# Side-chain replacements in a nanobody against a DUF4258 protein

The target was a DUF4258 domain-containing protein from Cyanophyceae.

Target sequence: MAWKAEQEKREWHPATHSNRCFDIEKRLRDEGLDVKLVEYARTTDSILKVACIFEGPDADPHAERWKSYQETD

Starting nanobody, numbered sequentially along the chain: QVQLAETGGGLVQPGGARTLSCAASESISSIPIMGWYRQAPGKPRELVAEISNGGGTRYGDSLKGRFTISRDNAANTVNLQMNNLAPEDTALYYCNARLFENQRVPEYWGQGTQVTVSS

Predicted structure:
């Protein structure tokens, strides 16, 4: 079954490619957040084709912090 | 499956330097992230350094800029240069690789190489 954002309960961030998921992880950790990249999934978006999925004590699917660290690649 | 092999450990005097090398069974250019971790007796394993296949690096908080991670594509190794070593750096040092496999991010570990800094 295809991954769907509306069904994802973990913190996730869109990216253009899976390699960018580790760049996102680094940015979050540099801000002091205890999170870990655990999965990646294909989105339906034509540009932001990957959902980078995170878990950890500081992971929060409702956090708005990603607006400041939005994928630029 | 990626196999990792560490070399370069041993006994070092305080203030000394040492380079650890991690050889990988796959091309390191295709491994998204590799790193070094260490574990001293009775302590949890902790990050020392990691490097992406794009060259970005991250270091553990307690290293005070003494350690440098680098890639050697010709040798297919990821190296850890350790300077100004102190007894608190004594640990088993592990090489680690994190890959993208079937929508998962599995980790692979080497057997570790011991670094002992005499007090």
């Amino acid at each position: 079954m295809a991954w769907k954002a509306e069904q994802e309960k973990r913190e996730w961030h869109p990216a253009t490619h899976s390699n960018r998921c580790f760049d996102i992880e680094k940015r979050l950790r540099d801000e002091g957040l205890d999170v870990k990249l655990v999965e990646y999934a294909r989105t339906t978006d034509s540009i932001l084709k990957v959902a980078c999925i995170f878990e950890g004590p500081d992971a929060d699917p409702h956090a708005e912090r990603w607006k400041s660290y939005q994928e630029t690649d | 499956q990626v196999q990792l092999a560490e070399t370069g450990g041993g006994l070092v005097q305080p203030g000394g330097a040492r380079t650890l090398s991690c050889a990988a069974s796959e091309s390191i250019s295709s491994i998204p992230i590799m790193g070094w971790y260490r574990q001293a007796p009775g302590k949890p394993r902790e990050l020392v350094a990691e490097i992406s296949n794009g060259g970005g690096t991250r270091y553990g908080d307690s290293l005070k800029g003494r350690f440098t991670i680098s890639r050697d594509n010709a040798a297919n190794t990821v190296n850890l240069q350790m300077n100004n070593l102190a007894p608190e750096d004594t640990a088993l040092y592990y090489c680690n690789a994190r890959l993208f496999e079937n929508q998962r991010v599995p980790e692979y570990w080497g057997q570790g190489t011991q670094v002992t800094v005499s007090s």

All structures and outcomes were computed predictions, and none was confirmed by experiment.

## Val105Ile

Replacing Val105 in the binder's CDR3 with isoleucine gave a variant that ranked worse than its parent, the starting design. Valine had rested against target Phe22, Leu37, Val38 and Glu39, with a main-chain hydrogen bond to Val38. Isoleucine exchanged Glu39 for Tyr40 and lost that bond, suggesting that its extra carbon fitted poorly. Valine was retained.

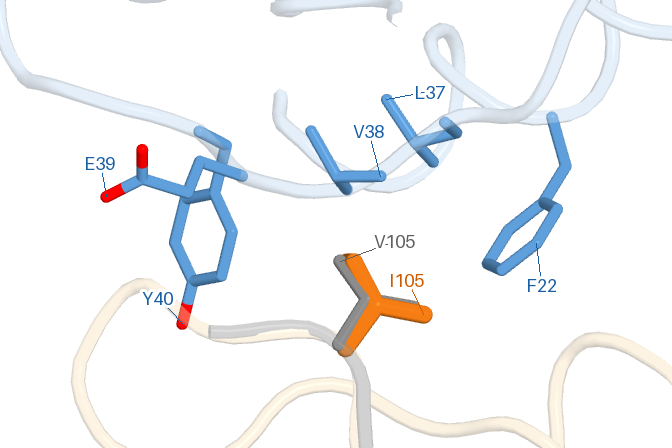
Val105Ile with target Phe22, Leu37, Val38, Glu39 and Tyr40, showing the old side chain in gray, the new one in orange and target residues in blue. Throughout, dashed lines are the polar contacts of just the one model drawn; the discussion ignores those that don't recur across predictions.

## Val105Ala

With Val105Ala, the modelled interface deteriorated sharply, and valine again stayed. No reliable pose emerged for inspection, but alanine was probably too small to cover the nonpolar surface around target Phe22 and Leu37.

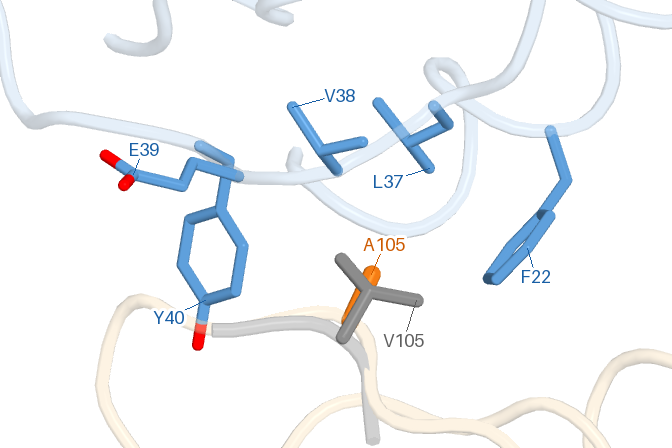
Val105Ala with target Phe22, Leu37, Val38, Glu39 and Tyr40.

## Thr57Ser

Thr57Ser, in CDR2, left the ranking essentially unchanged and was not kept. Both side chains only grazed target Lys26, so the threonine methyl group apparently mattered little. Elsewhere, binder Glu50 gained a salt bridge to target Arg29 and binder Arg98 met target Lys36, without evident benefit.

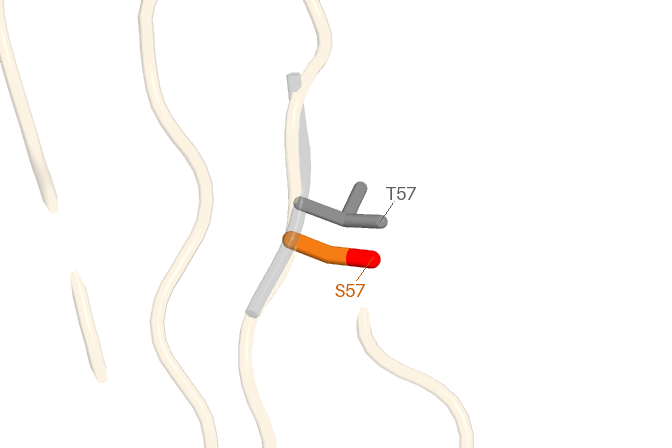
Thr57Ser, with no target residue near enough to be drawn.

## Arg98His

The CDR3 variant Arg98His ranked far worse and was discarded. Arginine had lain against target Phe22, formed a salt bridge with Glu25 and hydrogen-bonded to the Leu37 backbone, despite the nearby positive charge of target Arg29. Histidine is shorter and mostly uncharged, which may explain why the variant could not be placed with confidence.

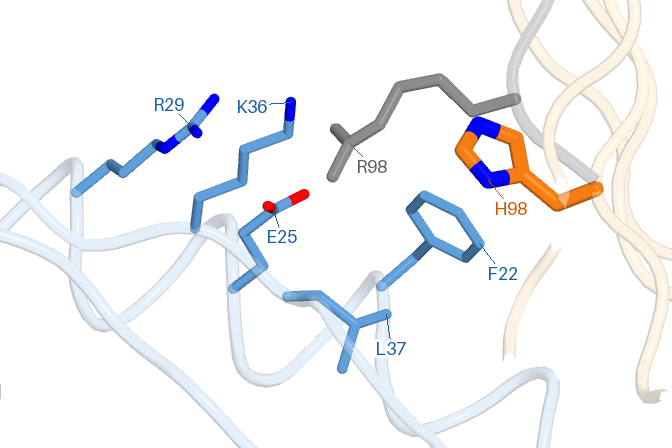
Arg98His with target Phe22, Glu25, Arg29, Lys36 and Leu37.

## Gly54Lys

The modelled interface improved with Gly54Lys in CDR2. Glycine had made no lasting contact, whereas lysine reached target Asp23 and formed a salt bridge. This pairing apparently outweighed any repulsion from nearby target Arg20. Binder Glu107 also settled against target Lys36. The variant became the parent.

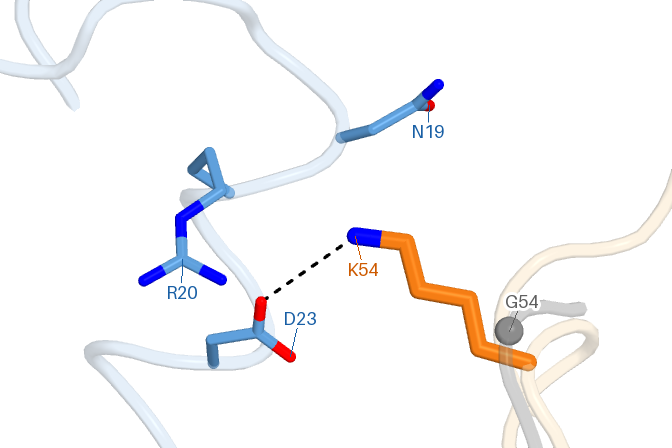
Gly54Lys with target Asn19, Arg20 and Asp23.

## Asn102Gly

Asn102Gly, in CDR3, ranked better and was carried forward. Neither residue did more than brush target Tyr40, but the neighboring contacts changed. Binder Phe100 left target Asn19 and gained Cys21, Leu37 and Glu39. Meanwhile, the backbone of binder Gln103 lost a hydrogen bond to target Tyr40, and binder Val105 lost contact with target Glu39. Glycine permits unusual backbone angles and may have let the loop seat Phe100 more fully.

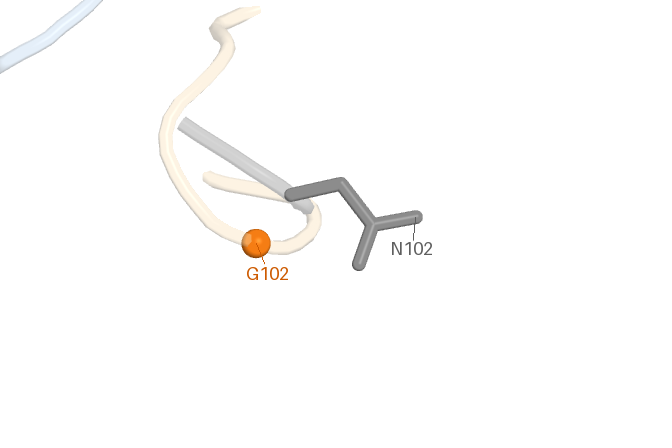
Asn102Gly, with no target residue within drawing distance.

## Arg98Ile, Phe100Tyr and Arg104Tyr

Together, the CDR3 replacements Arg98Ile, Phe100Tyr and Arg104Tyr ranked far worse, and the parent stood. The arginines had formed salt bridges with target Glu25 and Glu39, respectively, which neutral residues could not reproduce. Tyrosine at position 100 added a hydroxyl to a ring already surrounded by target Ser18, Cys21, Phe22, Leu37, Glu39 and Tyr40. The variant had no dependable pose, and the loss could not be assigned to any single replacement.

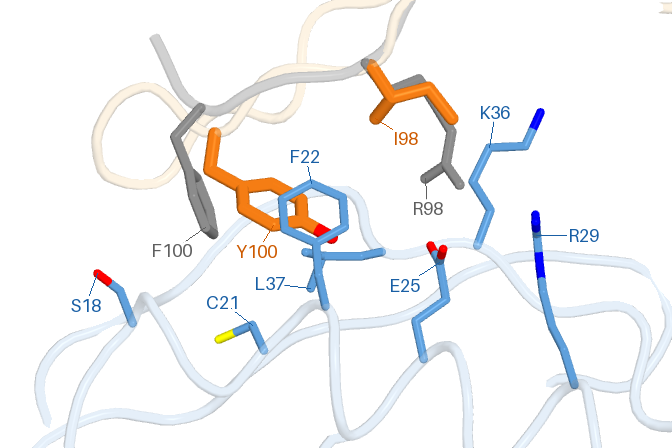
Phe100Tyr and Arg98Ile laid onto the parent's pose, with target residues including Cys21, Phe22, Glu25 and Leu37.

## Gln103Ile

The modelled interface deteriorated when Gln103 in CDR3 became isoleucine. Both residues lay against target Tyr40 and paired with it backbone to backbone, but glutamine also hydrogen-bonded to the Tyr40 backbone through its side chain. Isoleucine has no polar group to do this, a plausible reason for the decline. The parent was unchanged.

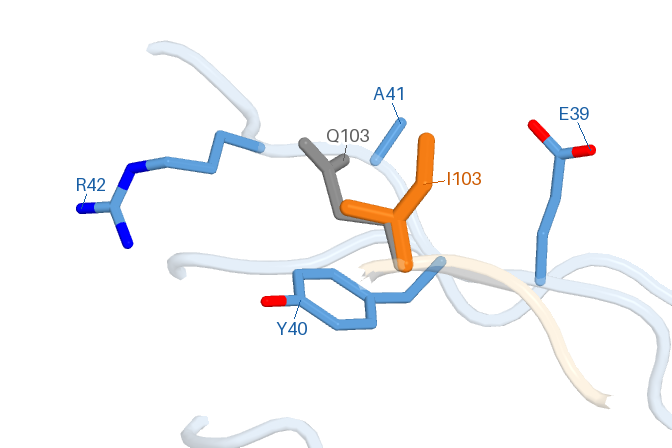
Gln103Ile with target Glu39, Tyr40, Ala41 and Arg42.

## Ile33Val

Ile33Val, in CDR1, ranked about level with the parent and was not adopted. Valine preserved the contact with target Phe22, so a slightly smaller nonpolar side chain seemed sufficient. Binder Glu50 no longer lay close to the like-charged target Glu25, but this brought no clear gain.

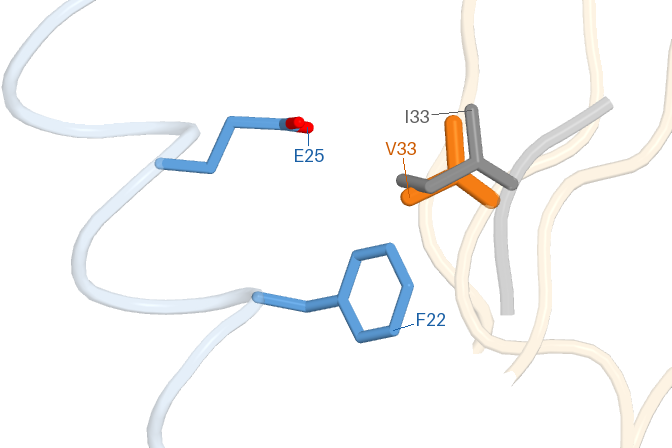
Ile33Val with target Phe22 and Glu25.

## Pro32Asn, Gln103Ile and Pro106Ala

A variant combining Pro32Asn in CDR1 with Gln103Ile and Pro106Ala in CDR3 ranked better and became the parent. Asn32 rested on target Phe22, as proline had. Ile103 kept the packing and main-chain pairing with target Tyr40 but lacked glutamine's side-chain bond, and position 106 made no persistent contact before or after. Binder Lys54 gained a hydrogen bond to the backbone of target Asn19.

Because Gln103Ile alone had ranked worse in the same parent, the gain presumably depended on one or both proline replacements. Removing a proline frees the backbone and may have let the loops adjust, but neither replacement was tested alone.

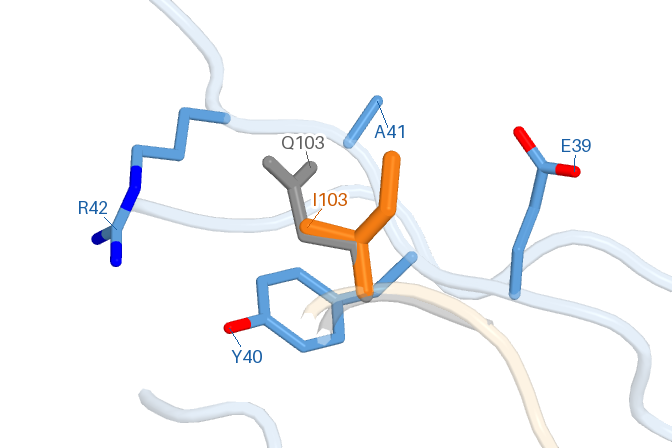
Gln103Ile in the combined variant, with target Glu39, Tyr40, Ala41 and Arg42.

## Arg98Ser

Arg98Ser ranked worse than the new parent and was dropped. The long arginine had lain along target Phe22 and Lys36 while bonding to Glu25 and the Leu37 backbone. Serine merely skimmed Phe22, and binder Lys54 lost its bond to target Asn19. Relief from the positive charges of target Arg29 and Lys36 apparently did not repay these losses.

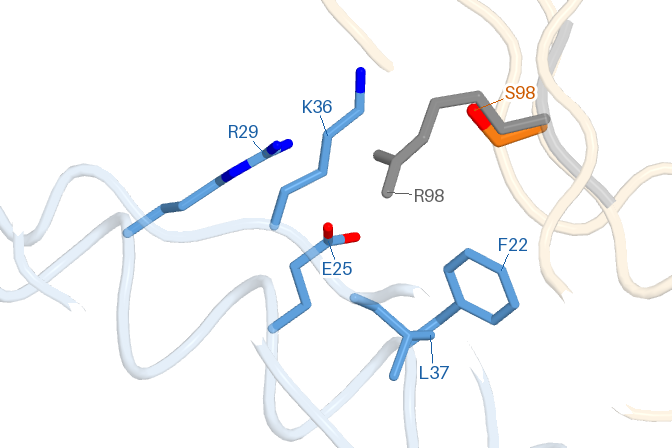
Arg98Ser with target Phe22, Glu25, Arg29, Lys36 and Leu37.

## Asn32Asp

Asn32Asp, in CDR1, made the modelled interface deteriorate greatly, so asparagine remained. Asparagine had touched target Phe22, whereas aspartate held no stable contact. The pose shifted, and binder Arg98 also lost Phe22. Since the two side chains are similar in size, charge was the likely cause: aspartate is costly to bury against an aromatic ring and may have been repelled by target Asp23 and Glu25 on the same helix.

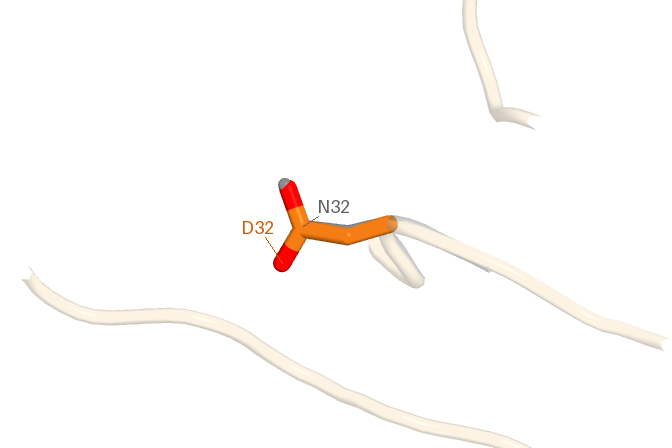
Asn32Asp with the parent laid onto the new pose and no target residue near enough to be drawn.

## Arg104His

Arg104His, in CDR3, made no appreciable difference to the ranking. Arginine's salt bridge with target Glu39 gave way to a hydrogen bond and packing against the same residue. A polar partner for Glu39 thus seemed adequate even without a full charge. The parent kept arginine.

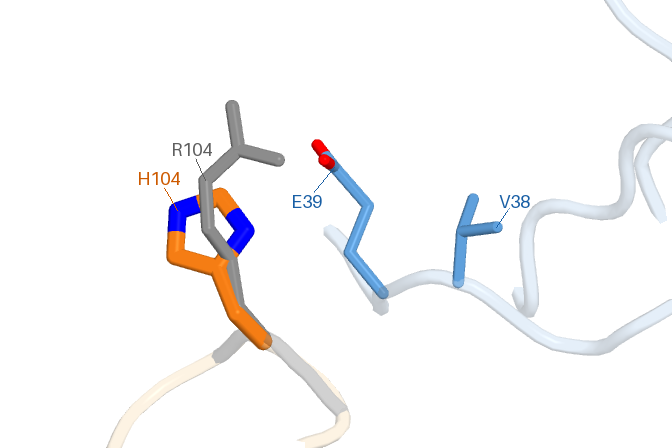
Arg104His with target Val38 and Glu39.

## Val105Ile in the later parent

Introduced into the current parent, Val105Ile ranked far worse and was rejected. This time isoleucine preserved valine's contacts with target Phe22, Leu37 and Val38, including the main-chain bond, so the local contacts did not explain the result. Elsewhere, binder Arg98 lost target Phe22, and binder Lys54 lost its hydrogen bond to target Asn19 while binder Asn32 gained one. The added bulk may have disturbed the fit around the target helix.

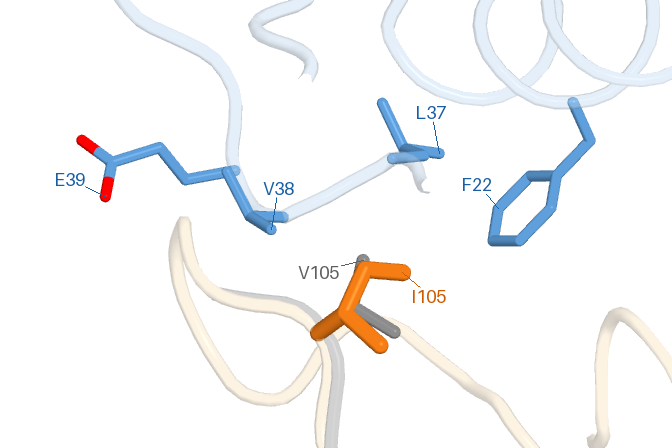
Val105Ile with target Phe22, Leu37, Val38 and Glu39.

## Arg58Pro, Arg98Pro and Ile103Met

With Arg58Pro in CDR2 and Arg98Pro and Ile103Met in CDR3, the modelled interface deteriorated severely. In the parent, Arg58 had leaned on target Arg29, Arg98 had engaged target Phe22, Glu25, Lys36 and Leu37, and Ile103 had paired with target Tyr40. The variant yielded no trustworthy pose and was set aside. The prolines removed both arginine side chains and may have distorted the backbone, although the individual effects could not be separated.

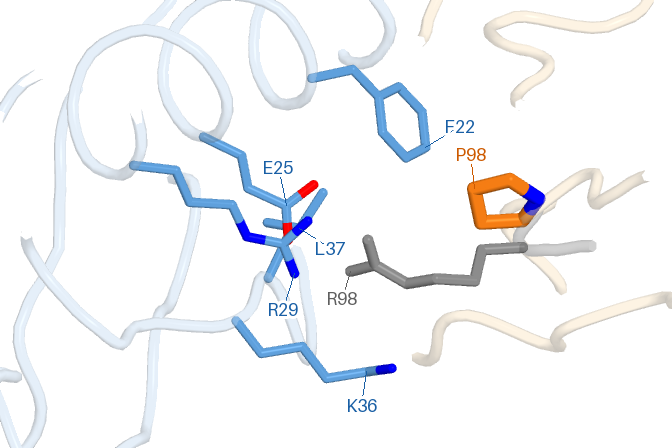
Arg98Pro with target Phe22, Glu25, Arg29, Lys36 and Leu37.

## Glu107Val

The CDR3 replacement Glu107Val ranked far worse, and glutamate was retained. It had formed a salt bridge with target Lys36, which nonpolar valine could not supply. The variant's placement was uncertain, consistent with this charge pair helping to hold the loop along the target strand.

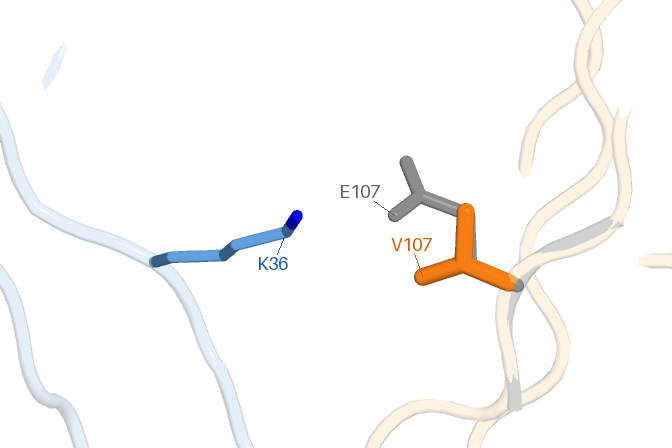
Glu107Val laid onto the parent's pose, with target Lys36.

## Thr57Ile, Arg98Thr and Phe100Asp

Combining Thr57Ile in CDR2 with Arg98Thr and Phe100Asp in CDR3 gave a variant that ranked far worse and was not kept. The binder adopted a different pose, in which position 57 grazed target Phe22 instead of Lys26. Thr98 met target Tyr40 and made none of arginine's contacts. Asp100 touched and hydrogen-bonded to target Ser18 but abandoned the rest of the phenylalanine's pocket. Losing both the aromatic packing and the salt bridge to target Glu25 probably contributed, though no replacement was isolated.

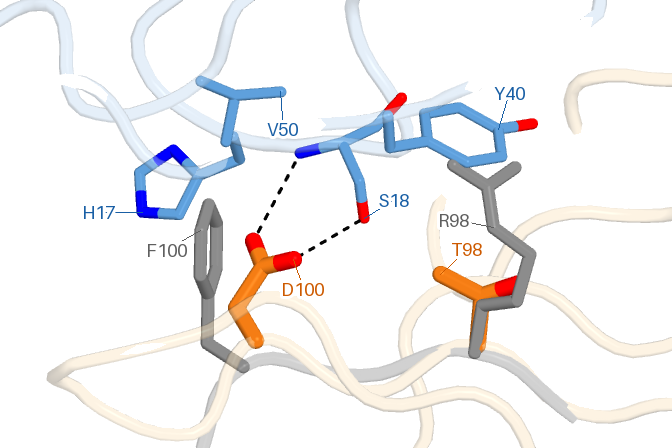
Phe100Asp and Arg98Thr with the parent laid onto the new pose, beside target His17, Ser18, Tyr40 and Val50.

## The resulting design and the target's preferences

The best design carried Pro32Asn, Gly54Lys, Asn102Gly, Gln103Ile and Pro106Ala. It ranked far better than the starting nanobody, and its interface was predicted with confidence.

Final sequence: QVQLAETGGGLVQPGGARTLSCAASESISSINIMGWYRQAPGKPRELVAEISNKGGTRYGDSLKGRFTISRDNAANTVNLQMNNLAPEDTALYYCNARLFEGIRVAEYWGQGTQVTVSS

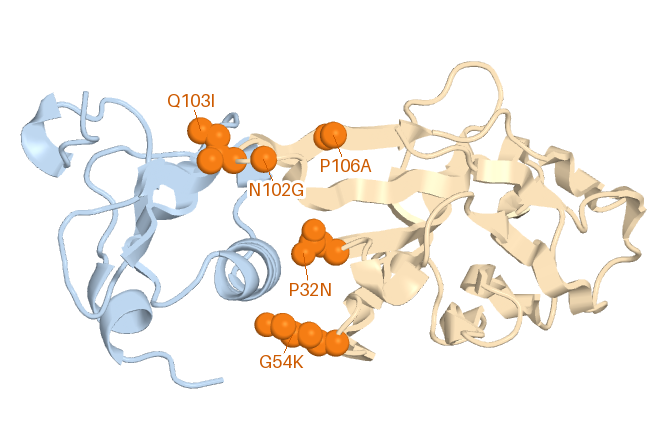
The whole final complex, with the target in pale blue, the binder in pale orange and side chains that differ from the start as orange spheres.

The predictions favored a binder that surrounded target Phe22 and ran CDR3 along the strand from Lys36 to Tyr40. Binder Phe100 and Val105 supplied the central nonpolar packing, while positions 103 and 105 paired with the strand's backbone. Valine was preferred at 105 over both alanine and isoleucine, whereas position 33 accepted isoleucine or valine. The case for phenylalanine at 100 rested on its contacts, since it was replaced only in combinations.

Around this core, the predictions favored complementary charges: binder Arg98 with target Glu25, binder Glu107 with target Lys36, and binder Lys54 with target Asp23. Either arginine or histidine at 104 suited target Glu39. Glycine was favored at 102, while Asn32, Ile103 and Ala106 were supported only as a set. The changes to avoid were shortening Arg98, resizing Val105, making Glu107 nonpolar, placing an acid at position 32, and introducing Ile103 on its own.